# A nanobody against an Agaricomycetes ferroxidase

The target is a ferroxidase from Agaricomycetes: MSKYHDLADESMDRLLESLEEIVENAEGAEDWEVDYSSGVLTLKVGEHGTYVINKQPPNMQIWLSSPTSGPKRYDYSNDNGGVWFYARDNKSLKNLLEEELKVILGNPVDVQA

The starting nanobody, numbered sequentially rather than by an antibody scheme: EVQLVESGGGVVQPGGSLRLSCAASGFTFSSYKMYWYRQAAGIERELIAAINPIDLTYYVDSVKGRFTISRDNSENTMYLQMNSLRAEDTGLYYCARENDDGGYGGLTDDDFSWGQGTLVTVSS

The two are predicted to dock like this:
Amino acid sequence: MSKYHDLADESMDRLLESLEEIVENAEGAEDWEVDYSSGVLTLKVGEHGTYVINKQPPNMQIWLSSPTSGPKRYDYSNDNGGVWFYARDNKSLKNLLEEELKVILGNPVDVQA
Amino acid sequence: EVQLVESGGGVVQPGGSLRLSCAASGFTFSSYKMYWYRQAAGIERELIAAINPIDLTYYVDSVKGRFTISRDNSENTMYLQMNSLRAEDTGLYYCARENDDGGYGGLTDDDFSWGQGTLVTVSS
Repeated sequence: MSKYHDLADESMDRLLESLEEIVENAEGAEDWEVDYSSGVLTLKVGEHGTYVINKQPPNMQIWLSSPTSGPKRYDYSNDNGGVWFYARDNKSLKNLLEEELKVILGNPVDVQA
Repeated sequence: EVQLVESGGGVVQPGGSLRLSCAASGFTFSSYKMYWYRQAAGIERELIAAINPIDLTYYVDSVKGRFTISRDNSENTMYLQMNSLRAEDTGLYYCARENDDGGYGGLTDDDFSWGQGTLVTVSS
């Protein structure tokens, strides 16, 4: 397995685990659904749409399609202690999801990636 | 102007080794993702390996465990160490630099700056 796959798989697993906790416990997430298969994570957020988050190995990136803010393409950066970062909007994958899910739920959530 | 010059190709027997080099100039080498592609006769160039500015690496399955990509930012040079070479590794090996900001599109020929290639022939 390449260095990218090791790093990205750990991040996707942490992301899945934290999103599963949100789906199980967060008020307002009763009909949300999260699934992860073959490098593609989907988070259905009820009537607000579906987030798709997937590995892109040739680019060594993680890609996100937000139903709210559109596509994001994250590079791994060591600068902030190891985060998946998108320079065009100056946000990490973690921060983007926490901001948008907080708006949907009305309460802060903790996302790990 | 971006320039990429490959070297190190040659004729080698199956099971042998070669080390390819890509000397880069005309850009800030340390800031770019770099790629090795190869092209066998009669087929499209195929991605072999990639390395980004923080030495994160990617390999296609057919070369994992046999090939190692690396970079030396002080020498503006990328390398491909090829071990356990097989006849199907024969081809023209290209060094490439990605032109856009991290693959907003596909990885098509127009998305890269290319070297001239170095020929690797694996035969008994």

Every structure and outcome here is a computed view of the interface, not a laboratory measurement.

## CDR3 and CDR2 side chains

The first variant changes Y to L at position 104, in CDR3, and according to the prediction binds about as well as the starting design. Leucine keeps the backbone hydrogen bond and packing with target R73 but gives up the ring's contacts with target Y86 and R88, which therefore seem dispensable.

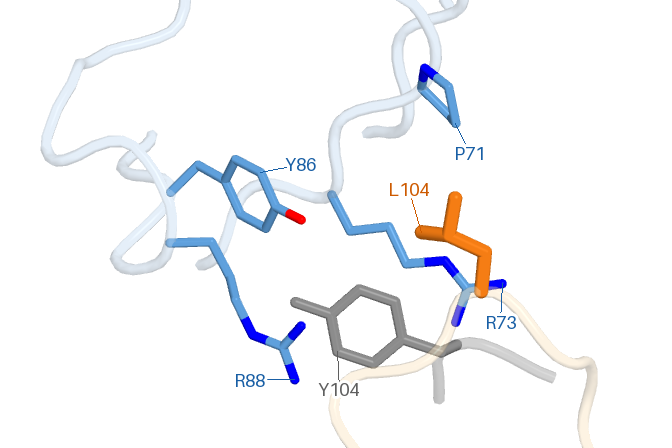
Y to L at position 104 near target R73, Y86 and R88, with the old side chain gray, the new one orange and target residues blue. Here and below, any dashes link polar atoms that lie close in one sampled model; the text goes by what most predictions agree on, which may be fewer bonds.

With T to F at position 57, Y to H at position 59 and G to F at position 105, one would expect binding about as tight as at the start. In CDR2, F57 retains the backbone hydrogen bond with target Y4 and trades one to S2 for packing against target M1, S2 and K3. The other two positions lose only marginal contacts, while binder Y58 exchanges target M60 for H5.

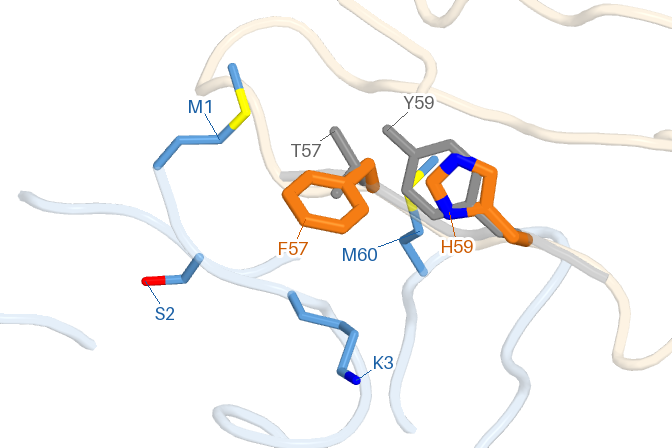
T to F at position 57 and Y to H at position 59, with target M1, S2, K3 and M60.

Combining N to T at position 52, L to K at position 56 and L to G at position 107 is predicted to destabilize the complex greatly. The original residues rest against target M60, K3 and L7, and P58 and N59, respectively. The variant cannot be placed reliably. Lost packing or repulsion from target K3 could contribute, but no single mutation can be blamed.

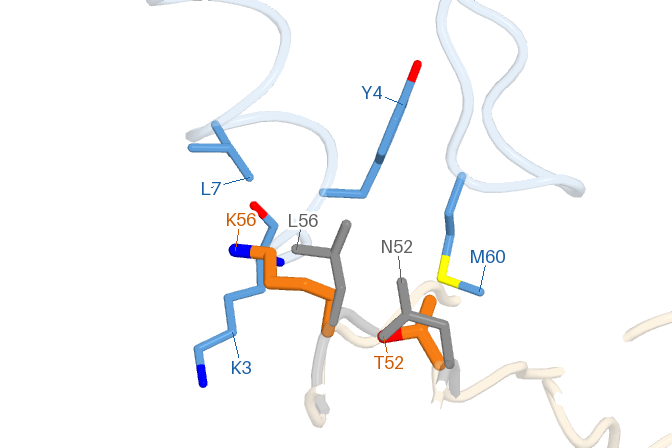
L to K at position 56 and N to T at position 52, overlaid on the earlier pose beside target K3, L7 and M60.

Changing Y to F at position 104 makes little difference to predicted binding. Phenylalanine only grazes target R73, again suggesting that tyrosine's wider contacts bring little net benefit.

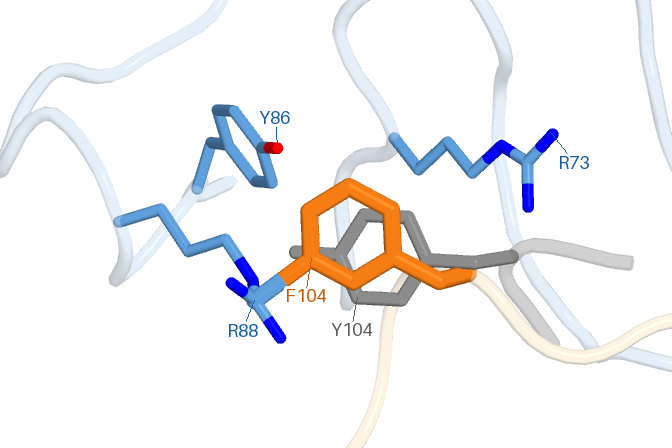
Y to F at position 104, with target R73, Y86 and R88.

One would expect a variant with N to T at position 52, Y to D at position 58 and Y to L at position 104 to bind far more weakly than the start. It has no dependable modelled position. Since L104 is tolerated alone, suspicion falls on the two CDR2 mutations, both at residues that originally touch target M60.

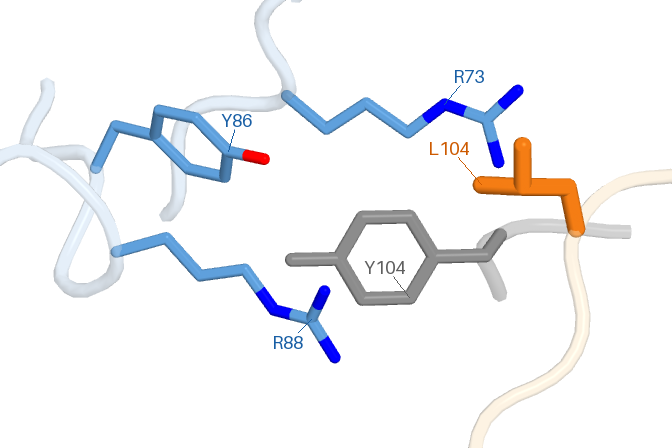
Y to L at position 104, overlaid on the earlier pose beside target R73, Y86 and R88.

For Y to D at position 58 alone, the computed outcome is a much less stable complex. Tyrosine lies against target P57, P58 and M60, whereas the aspartate variant finds no convincing fit. Proline rings and methionine suit an aromatic face, and a short, charged side chain probably cannot cover them or afford to shed its water there.

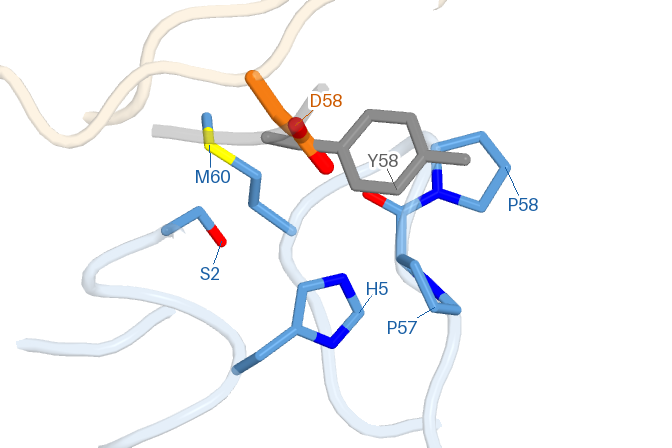
Y to D at position 58, with target P57, P58 and M60.

According to the prediction, Y to S at position 104 binds the target better than the start, making this the best design so far. Serine keeps the backbone hydrogen bond to target R73 without tyrosine's packing. Elsewhere, binder Y58 gains contact with target H5, and binder Y59 with target S2. A small polar residue may let the loop settle in a way that the bulkier tyrosine, phenylalanine and leucine do not. S104 is carried forward.

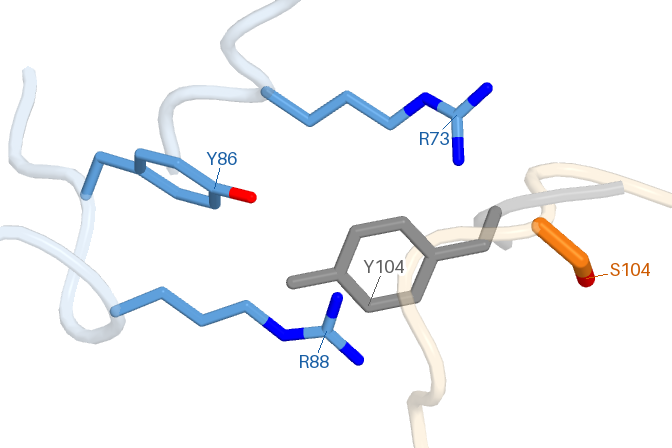
Y to S at position 104, with target R73, Y86 and R88.

## Around the target's N-terminal helix and P58

With L to F at position 56, one would expect weaker binding than for the best design so far. The ring adds target Y4, M60 and Y76 to leucine's contacts with K3 and L7. However, the binder loses hydrogen bonds from Y35 to target P58 and from T57 to target Y4, along with A50's packing against target M60. The extra bulk appears to displace its neighbours.

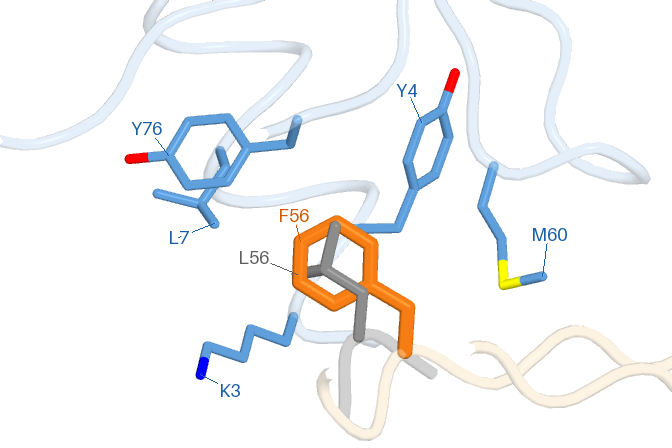
L to F at position 56, with target K3, Y4, L7, M60 and Y76.

The mutation L to F at position 107 strongly destabilizes the modelled complex. This CDR3 residue now reaches target N59 as well as P58, and binder K33 also packs against that asparagine. Yet the same contacts of binder Y35, A50 and T57 disappear, suggesting another site with little spare room.

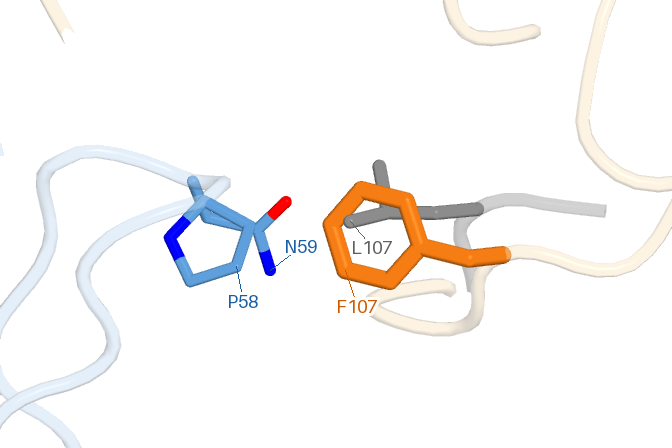
L to F at position 107, with target P58 and N59.

The variant with T to N at position 57 is predicted to bind much like the best design so far. Asparagine preserves the backbone pairing with target Y4 and adds hydrogen bonds to target S2 and K3, while binder L107 gains target N59. The new bonds may merely replace bonds to water, and T57 stays.

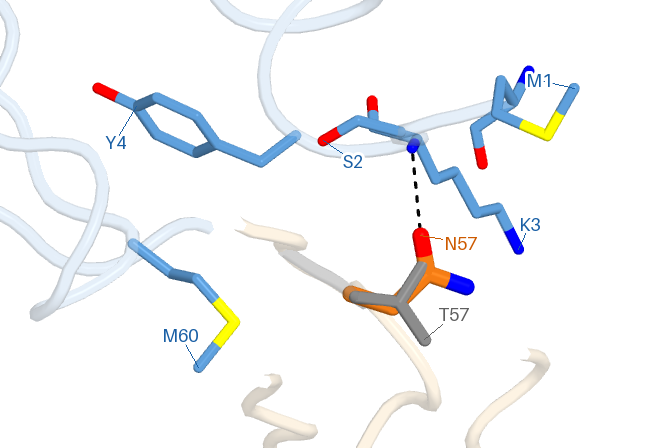
T to N at position 57, with target S2, K3 and Y4.

## CDR3 along the target's strands

One would expect E to L at position 98, D to N at position 101 and G to Q at position 103 together to give far tighter binding. Position 98 loses a faint contact with target N59, binder N101 now brushes target Q61 and D75, and Q103 keeps glycine's backbone hydrogen bond to target R73. Binder G102 gains a backbone hydrogen bond to target Q61 and L107 packs against target N59, while Y58 leaves target H5.

Removing two negative charges may ease the loop's approach to target D75, although no mutation's share is isolated. All three join S104 in the best design so far.

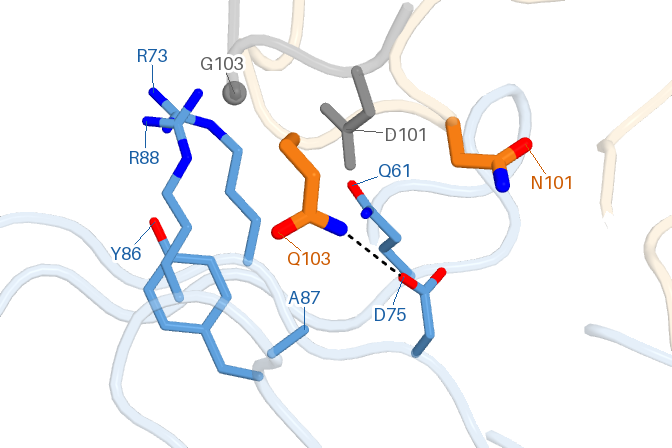
G to Q at position 103 and D to N at position 101, with target Q61, R73 and D75.

## CDR1 and CDR2 around target M60

The predicted outcome of Y to H at position 35, I to L at position 51 and T to E at position 57 is severe destabilization. Each keeps its contact: a hydrogen bond to the backbone of target P58, a light touch on M60 and the backbone pairing with Y4, respectively. Binder G105 loses a backbone hydrogen bond to target N59, but the contacts do not readily explain so large a decline.

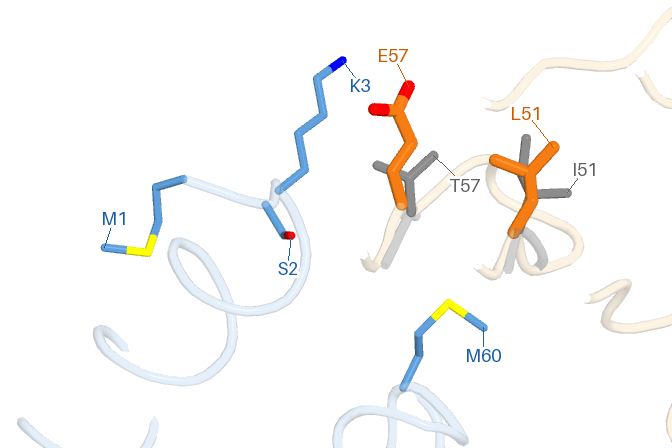
T to E at position 57 and I to L at position 51, with target S2, K3 and M60.

According to the prediction, a variant with I to S at position 54, Y to E at position 58 and S to L at position 104 binds far worse than the best design so far. Beforehand, I54 meets target Y76, Y58 covers the target's proline and methionine patch, and S104 skims target R73 and R88. Afterwards no reliable arrangement emerges. The acid at position 58 is a plausible cause, though the other mutations may contribute.

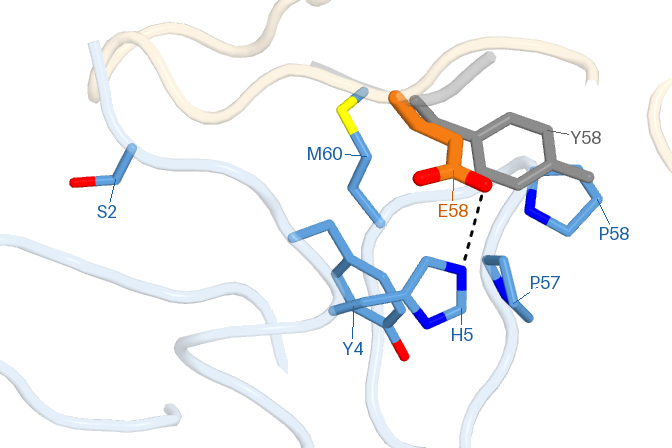
Y to E at position 58, with target H5, P57, P58 and M60.

With K to N at position 33, in CDR1, one would expect weaker binding. Lysine forms a salt bridge with target D75, hydrogen-bonds to the backbone of N59 and lies along M60. Asparagine, shorter and neutral, scarcely reaches the latter two, and binder G105 loses its bond to target N59. Both length and charge seem useful here.

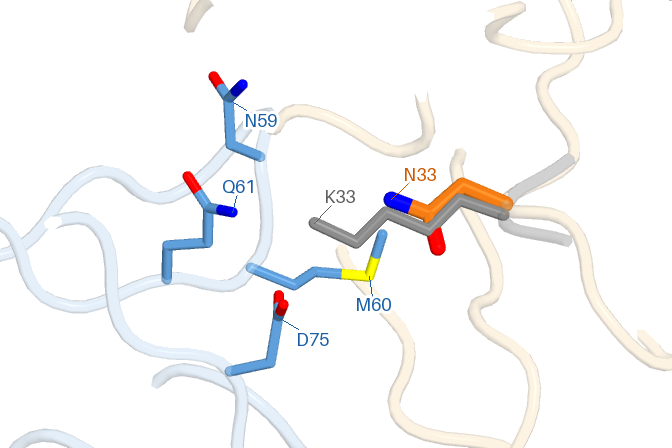
K to N at position 33, with target N59, M60 and D75.

Together, Y to I at position 35, T to I at position 57 and Y to R at position 58 are computed to destabilize the complex greatly. The variant has no trustworthy placement. Isoleucine cannot reproduce Y35's side-chain hydrogen bond to target P58, and arginine may suit the nonpolar patch poorly. Neither effect can be separated from the mutation at position 57, opposite target Y4.

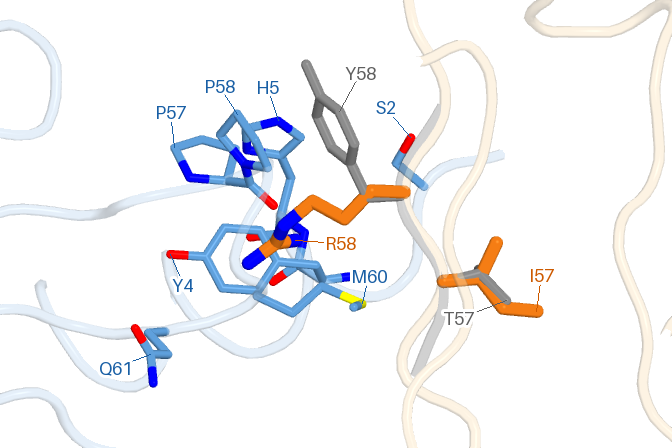
Y to R at position 58 and T to I at position 57, overlaid on the earlier pose beside target Y4, P57, P58 and M60.

On its own, Y to E at position 58 gives far worse predicted binding than the best design so far. Without the ring against target P57, P58 and M60, the binder's position is again uncertain. Glutamate's extra length over aspartate apparently does not offset placing a charge on nonpolar surface.

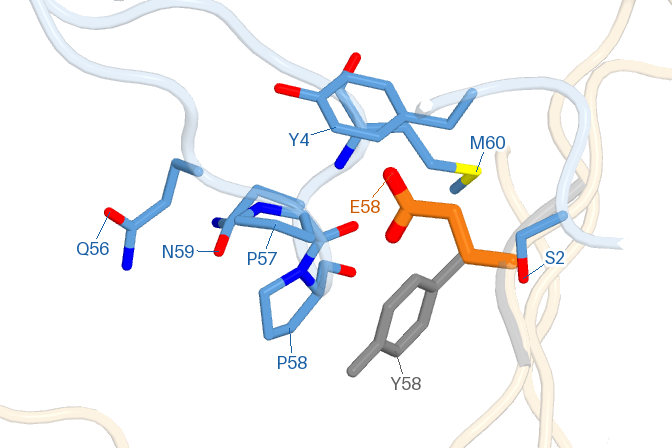
Y to E at position 58, overlaid on the earlier pose beside target P57, P58 and M60.

## The whole interface

The best design overall carries L98, N101, Q103 and S104, and is predicted to bind far better than the start through a confidently modelled interface: EVQLVESGGGVVQPGGSLRLSCAASGFTFSSYKMYWYRQAAGIERELIAAINPIDLTYYVDSVKGRFTISRDNSENTMYLQMNSLRAEDTGLYYCARLNDNGQSGGLTDDDFSWGQGTLVTVSS

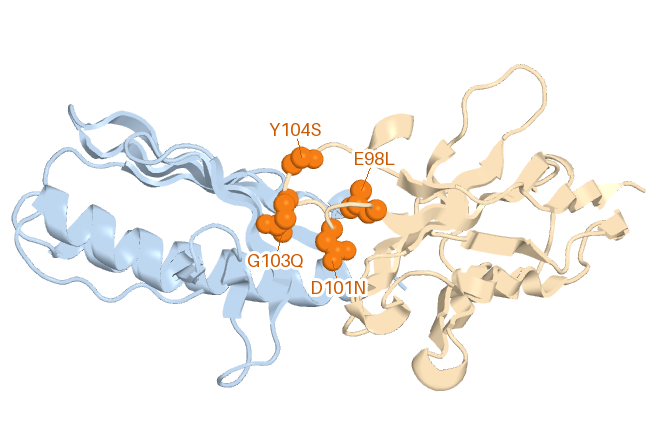
The final complex, with the target pale blue, the binder pale orange and side chains that differ from the start as orange spheres.

The predictions favor a binder that covers target P57, P58 and M60 with aromatic Y58, supported by L47, A50, N52 and L107. They also favor a long, positive side chain at position 33 to reach target D75, and intact hydrogen bonds from Y35 to target P58 and from the backbone at position 57 to target Y4. In CDR3, they prefer a small serine at position 104 and, as a set, the less acidic L98, N101 and Q103, in a loop whose backbone bonds to target N59, Q61 and R73.

They disfavor acids at binder position 58, a short neutral residue at 33, and phenylalanine in place of leucine at 56 or 107, where added contacts come at the expense of existing ones.